The target was a DUF1904 domain-containing protein from Aeromonas.

Target sequence: MPHLRCRAMSQPDVERLSLTLIGELAALLGSDPAHFTLERLESTFVADGWPVHGSPMIEVHWFARSQEQQDAAARLITARVREIVGEGNKIAVLFFALERHAYYSDGAHF

Starting antibody Fv, numbered sequentially along each chain: VH: QITLKESGPTLVKPTQTLTLTCTFSGFSLSDFYAVNSWIRQPPGKALEWLALILALDDKENNPSLKSRLTVTKDTSKNQVVLTMTNMDPVDTATYYCARLDTREMRVYWGQGTLVTVSS VL: DIQMTQSPSSLSTSVGDRVTITCRASQGIDDNVAWYQQKPGKAPKLLIYEADKLQSGVASRFSGSGSGTDFTFTISSLQPEDVATYFCQQNLGVNRTFGQGTKLEIK

Predicted starting complex, target first:
């Protein structure tokens, strides 16, 4: 179920990220990689009245795990994004825990 | 074709450091869809998960043993290494290395090695 | 740590019988449960993952069910080669804890 949304990353960078990150997250969590989705979102960042380039921001929408597994996932995501984007920007990782009853697939919730 | 084999001492004295090596054949330590783990089983008791290491050296350790455990890997030798400090007789167990391949959701195990901790 | 309480601790039954083993988690773990078979002197073998998914190459007489805190492992018709100890494991927590095991024997 983990659904990842990438902001302030180019399409080629997200494609490159997909080659390593999904497998490693699945391995960390002991989950089938087919449960994971990775989405790039186009975003415009604004500062001081002007469009600016945002820093990479990765949202993880999932059913919550332990804080320690979440910390490990955050370190993993950060490391893989850093390898692609280089130094110079902070990388943000945000976790959004869903209630199982709030997630519907083909009209039925978990 | 795919094998894992644990090697290292079978007898360790209390307070000594245990070093166990898991040697792999038939797959790559660089596979992002797989994770290598260490598990132990005291004689006649439940399995206890110890640690894992991912393809790019991300690691997790059993929190109750965290200060005593180190997991590393040597991709050139196709090996994963467990180091456990300050061994005690309660650490006597069969130690296994294992590998989960998430594409198949299949776990490969070594044969295990019995490590006895006594004076 | 998330504790897995497995029952019964041992079970003796006849070839062809239906076998049921349970695990209870100390907190909700969704479907984050695996079931392992361990024969004497051997390493464990994964049978079921994600509570109810059969691992490839595992016989269809094995099944799992449950969600949340209560999980069940079933052998629909016991075979002689199924004599083993069976363990549940959770993987929601950092420490991937196992149940204490159920030793299964044939009468």
């Amino acid at each position: 179920m983990p659904h990842l949304r990438c902001r302030a990353m180019s399409q080629p960078d997200v494609e490159r990220l997909s080659l390593t990150l999904i497998g490693e997250l699945a391995a960390l969590l002991g989950s089938d990689p087919a449960h994971f989705t990775l989405e790039r979102l186009e975003s415009t960042f604004v500062a001081d009245g002007w469009p600016v380039h945002g820093s990479p921001m990765i949202e993880v929408h999932w059913f919550a795990r332990s804080q320690e597994q979440q910390d490990a996932a955050a370190r993993l995501i950060t490391a893989r994004v850093r390898e692609i984007v280089g130094e110079g920007n902070k990388i943000a990782v945000l976790f959004f825990a869903l209630e199982r009853h709030a997630y519907y697939s083909d009209g039925a919730h978990f | 074709q795919i094998t894992l084999k644990e090697s290292g001492p079978t007898l360790v004295k209390p307070t000594q450091t245990l070093t166990l090596t898991c040697t792999f054949s038939g797959f790559s330590l660089s596979d992002f869809y797989a994770v290598n783990s260490w598990i132990r089983q005291p004689p006649g008791k439940a399995l206890e998960w110890l640690a894992l290491i991912l393809a790019l050296d991300d690691k997790e350790n059993n929190p109750s043993l965290k200060s005593r455990l180190t997991v590393t890997k040597d991709t050139s030798k196709n090996q994963v290494v467990l180091t456990m400090t300050n061994m005690d007789p309660v650490d006597t167990a069969t130690y296994y290395c294992a590998r989960l391949d998430t594409r198949e959701m299949r776990v490969y195990w070594g044969q295990g090695t019995l490590v006895t901790v006594s004076s | 740590d998330i504790q897995m309480t497995q029952s019964p601790s041992s079970l003796s039954t006849s070839v062809g019988d239906r076998v049921t083993i349970t695990c209870r988690a100390s907190q909700g773990i969704d479907d984050n449960v695996a079931w392992y078979q361990q024969k004497p002197g051997k390493a464990p073998k994964l049978l079921i993952y994600e509570a109810d998914k059969l691992q490839s190459g595992v016989a269809s007489r094995f099944s799992g069910s449950g969600s949340g805190t209560d999980f069940t492992f079933t052998i629909s018709s016991l075979q002689p080669e199924d004599v083993a100890t069976y363990f549940c494991q959770q993987n929601l927590g950092v420490n991937r804890t196992f149940g204490q095991g159920t030793k299964l024997e044939i009468k």

All structures and outcomes described here were computed predictions, not experimental measurements.

The first variant, light L92K, was predicted to impair binding relative to the starting design. The leucine, in CDR-L3, had rested against target R65, whereas the lysine variant could not be placed reliably. A positive charge beside that arginine was a plausible cause.

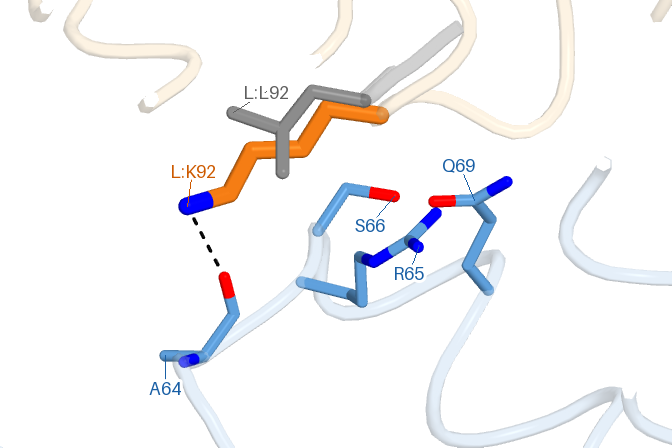
Light L92K near target A64, R65, S66 and Q69, with the old side chain in gray, the new one in orange and target residues in blue. Only one of the repeated predictions is pictured each time, with dashes for its possible hydrogen bonds; the discussion ignores those that don't recur across predictions.

With heavy L52H, in CDR-H2, the modelled interface deteriorated sharply. The leucine had only grazed target L28, and the histidine's position was uncertain. So small a contact did not readily explain the loss, although a polar ring may have fitted poorly in a space suited to an aliphatic side chain.

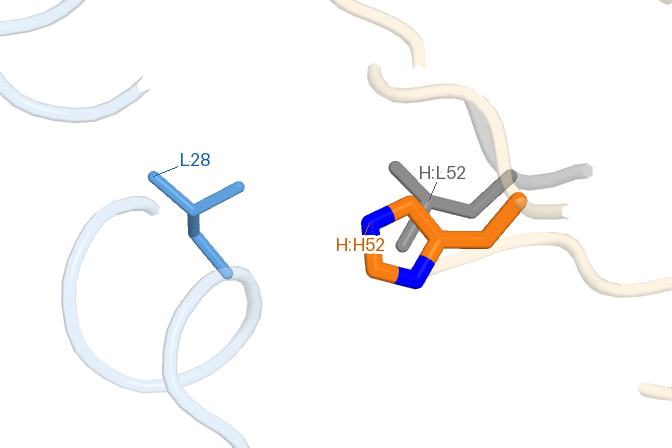
Heavy L52H beside target L28.

Light V94R greatly decreased predicted affinity. The valine, in CDR-L3, had lain against target E68. Arginine might have been expected to pair with that glutamate, but no dependable binding geometry emerged. Its length may have cost more than the opposite charges could repay.

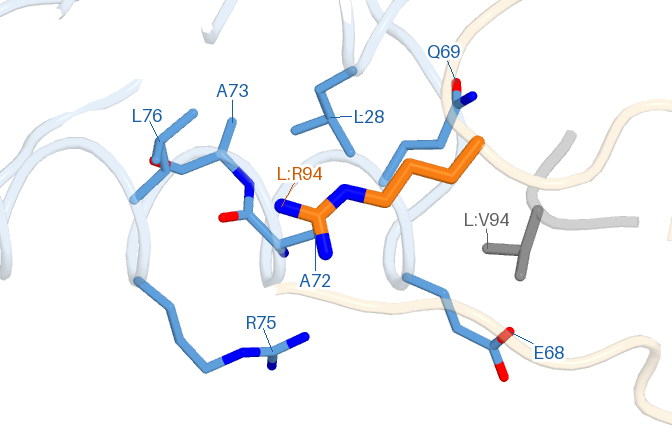
Light V94R, overlaid on the earlier design's pose, with target L28, E68, Q69, A72, A73, R75 and L76.

The predicted effect of heavy L56P was strongly negative. This CDR-H2 leucine had packed against target E24 and R80, and the variant's contacts could not be established. Proline has less reach, lacks an amide hydrogen and restricts the backbone, so it may have both removed packing and distorted the loop.

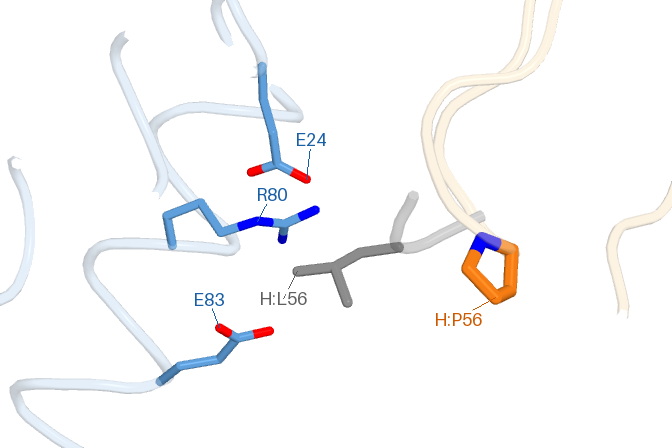
Heavy L56P, overlaid on the earlier design's pose, with target E24, R80 and E83.

At the same position, heavy L56D was predicted to impair binding severely. The leucine's contacts with target E24 and R80 gave way to an uncertain arrangement. Although aspartate could in principle pair with the arginine, it probably sacrificed nonpolar surface while adding negative charge near the glutamate, which already had heavy D58 close by.

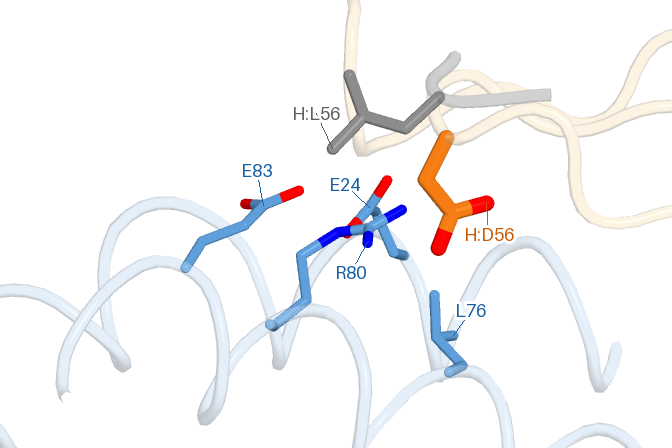
Heavy L56D, overlaid on the earlier design's pose, with target E24, L76, R80 and E83.

Predicted affinity decreased with heavy L52Y. Whether tyrosine could extend the leucine's marginal contact with target L28 remained unclear, because the complex was not modelled with confidence. Together with the histidine result, this suggested that the position accommodated leucine more easily than a rigid ring.

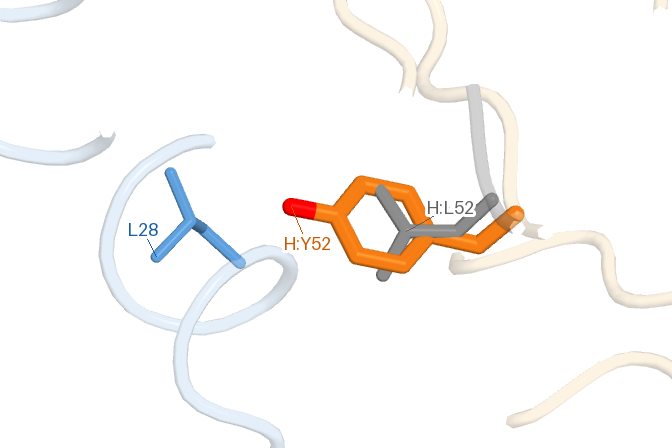
Heavy L52Y beside target L28.

With light N32Y, in CDR-L1, the modelled interface improved greatly. The asparagine had formed a hydrogen bond to target R65. Tyrosine also bonded to that arginine, and in addition packed against it and reached the backbone of target F63 with a hydrogen bond. Elsewhere, light N91 gained a hydrogen bond to target Q69, while light E50 lost its bond to target H35. The benefit probably came from combining a broad ring, well suited to lying against arginine, with a far-reaching hydroxyl. This variant replaced the starting design as the running best.

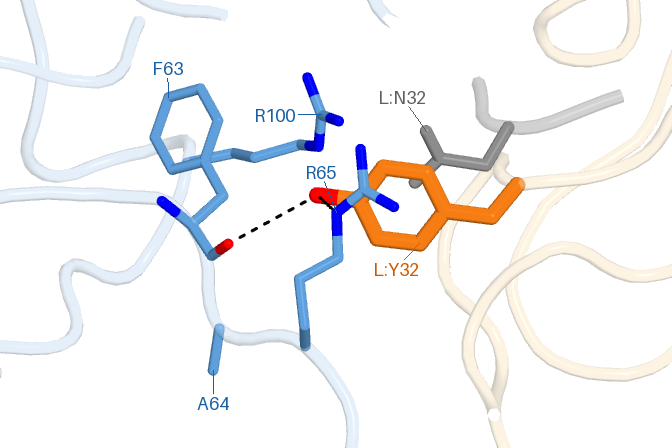
Light N32Y among target F63, A64, R65 and R100.

Made on that background, heavy L54V had a strongly negative predicted effect. The CDR-H2 leucine had touched target A27, L28 and L76, a nonpolar patch on the helices. The valine variant had no trustworthy placement. Because valine is also hydrophobic but is shorter and branches nearer the backbone, the result implied that reach and shape mattered here.

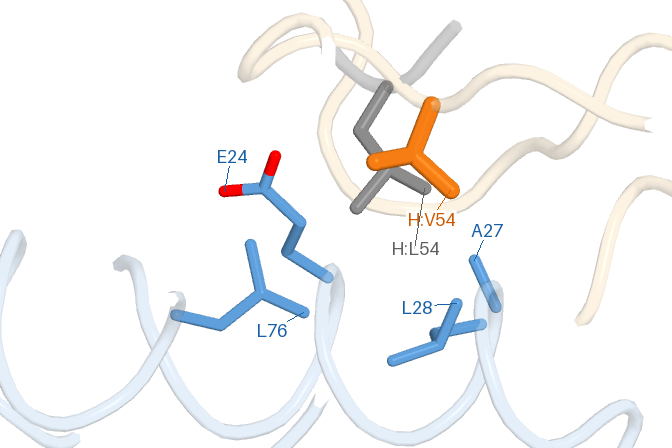
Heavy L54V with target E24, A27, L28 and L76.

The swap heavy Y33H caused a large decrease in predicted affinity. In CDR-H1, the tyrosine had covered target G23 and P33, while the histidine's contacts remained unresolved. Glycine and proline offer surfaces on which an aromatic ring can lie closely, and the smaller, more polar histidine may have covered them less well.

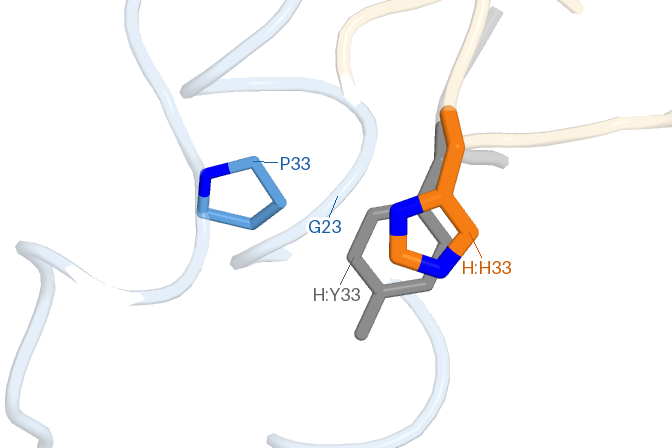
Heavy Y33H with target G23 and P33.

Light G93D, in CDR-L3, caused a large increase in predicted affinity. The glycine had made a backbone hydrogen bond to target Q69, whereas aspartate packed against target S66 and hydrogen-bonded to it. These contacts apparently outweighed both the nearby like charge of target E68 and the loss of hydrogen bonding between light N91 and target Q69. Replacing glycine may also have steadied the loop. The swap joined light N32Y in the running best.

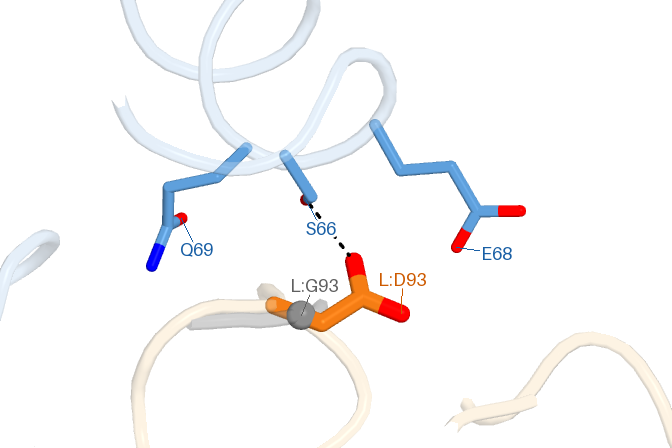
Light G93D with target S66, E68 and Q69.

Heavy L56Y was predicted to impair binding. Like the leucine in the running best, tyrosine packed against target T20, E24 and R80 and made a backbone hydrogen bond to that glutamate. The contacts therefore did not explain the difference.

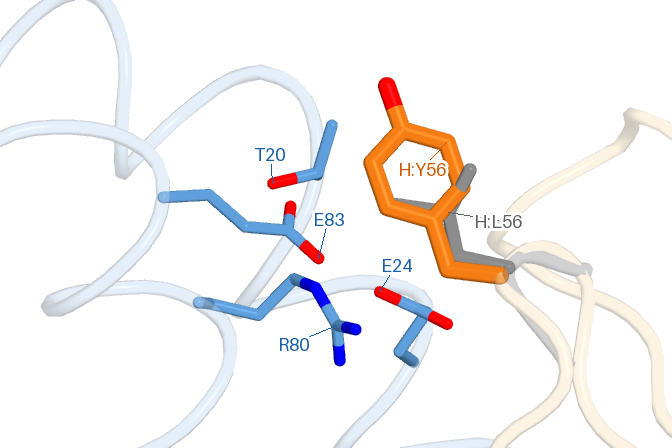
Heavy L56Y with target T20, E24, R80 and E83.

When heavy L54R was introduced, the modelled interface deteriorated markedly. The leucine had fitted against target A27, L28 and L76, and no reliable arrangement was found with arginine. Burying a long, charged side chain on this nonpolar patch would probably have been costly. Read alongside the valine variant, the result pointed to a need for both hydrophobicity and suitable size.

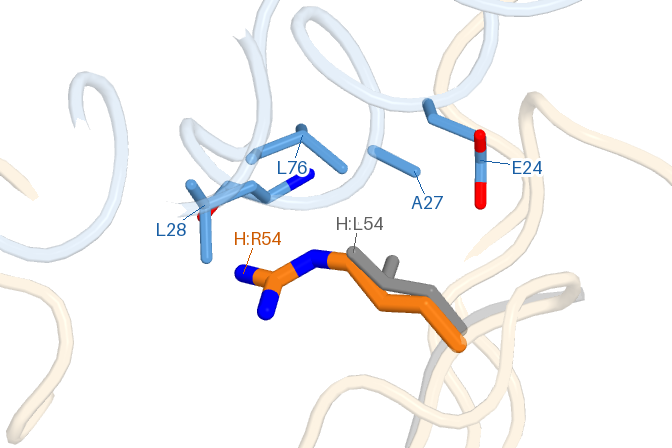
Heavy L54R, overlaid on the earlier design's pose, with target E24, A27, L28 and L76.

For heavy D58L, in CDR-H2, the predicted effect was negative. The aspartate had touched target L76 and formed a salt bridge with target R80, despite sitting near the like charge of target E24. Leucine packed against target R75 and L76 but could not form the bridge. Its neighbors also adjusted: heavy L56 traded packing on target T20 and E24 for target L76 and A79, and the heavy A55 backbone gained a hydrogen bond to target E24. The salt bridge and original packing seemed to be worth more than the new contacts and the relief from repulsion.

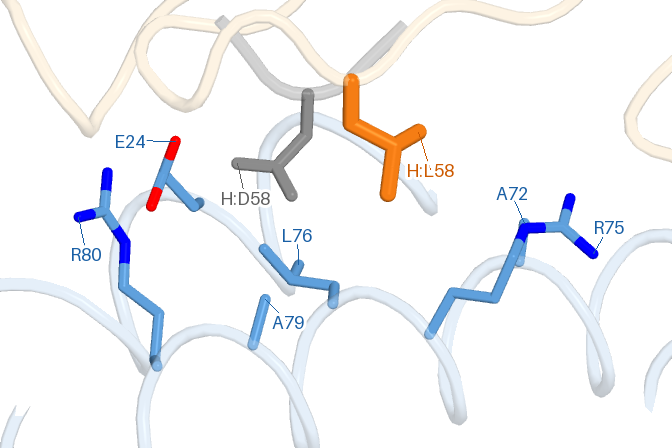
Heavy D58L with target E24, A72, R75, L76, A79 and R80.

Light L92Y was predicted to improve binding. In the running best, the leucine had packed against target R65 and S66, with a backbone-to-backbone hydrogen bond to the serine. Tyrosine preserved these interactions, extended the packing to target A64 and hydrogen-bonded to the backbone of target R65. Light N91 also recovered its backbone hydrogen bond to target Q69. Unlike the lysine tried earlier, tyrosine offered a broad surface and a polar group without positive charge, which may have suited this loop. The swap was carried into the running best.

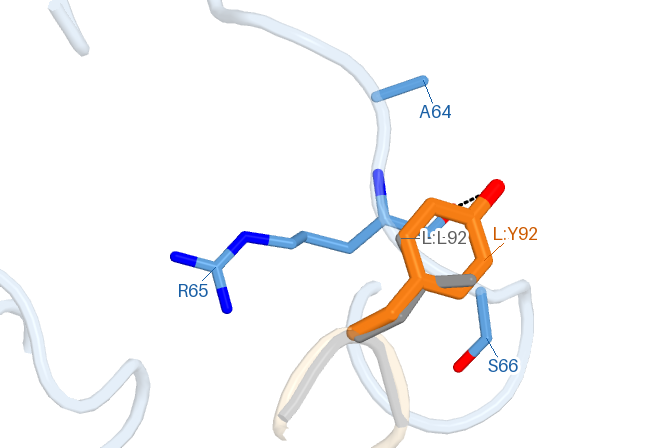
Light L92Y with target A64, R65 and S66.

With light D93L, predicted affinity decreased steeply. The aspartate's packing and hydrogen bond with target S66 were replaced by leucine packing against target E68. Backbone hydrogen bonds appeared from light Y92 to target S66, and from light V94 and N95 to target E68. However, light Y32 lost its hydrogen bond to target R65, and packing disappeared between heavy E60 and target A72 and between light D30 and target R100. The short polar side chain may thus have helped position the wider interface.

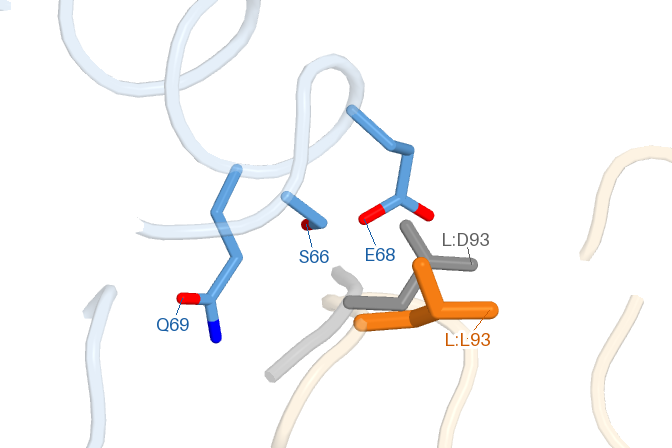
Light D93L with target S66, E68 and Q69.

The best design overall carried light N32Y + light L92Y + light G93D, with the heavy chain unchanged. Its interface was modelled with confidence, and its predicted binding was greatly improved over the start.

Final sequence: VH: QITLKESGPTLVKPTQTLTLTCTFSGFSLSDFYAVNSWIRQPPGKALEWLALILALDDKENNPSLKSRLTVTKDTSKNQVVLTMTNMDPVDTATYYCARLDTREMRVYWGQGTLVTVSS VL: DIQMTQSPSSLSTSVGDRVTITCRASQGIDDYVAWYQQKPGKAPKLLIYEADKLQSGVASRFSGSGSGTDFTFTISSLQPEDVATYFCQQNYDVNRTFGQGTKLEIK

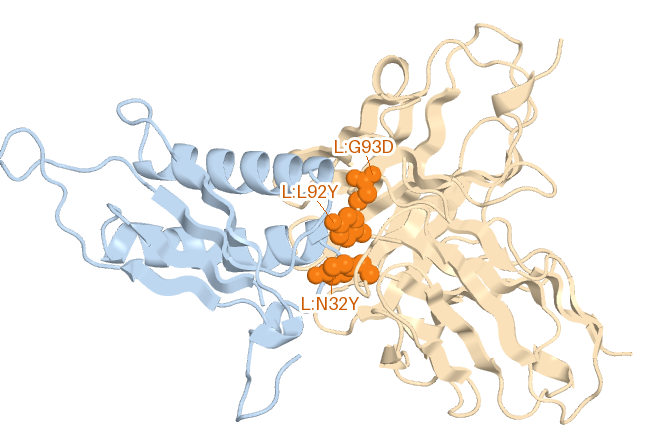
The whole final complex, with the target in pale blue, the binder in pale orange and the side chains of light N32Y + light L92Y + light G93D as orange spheres.

Along the target loop from F63 to S66, the predictions favored side chains that could both pack and form hydrogen bonds: light Y32 and Y92 around target R65, and light D93 against target S66. Across the target helices, they favored leucine, with heavy L54 on the A27, L28 and L76 patch, heavy L52 beside target L28, and heavy L56 against target T20, E24 and R80. They also favored keeping the aromatic heavy Y33 over target G23 and P33, the acidic heavy D58 paired with target R80, and the compact light V94 beside target E68.

The predictions argued against positive charge at light positions 92 and 94, rings at heavy 52, histidine at heavy 33, a shorter or charged side chain at heavy 54, and proline, aspartate or tyrosine at heavy 56. They also disfavored exchanging heavy D58 or light D93 for leucine: each aspartate sat near a like charge, yet each had a polar partner that appeared to make it worth keeping.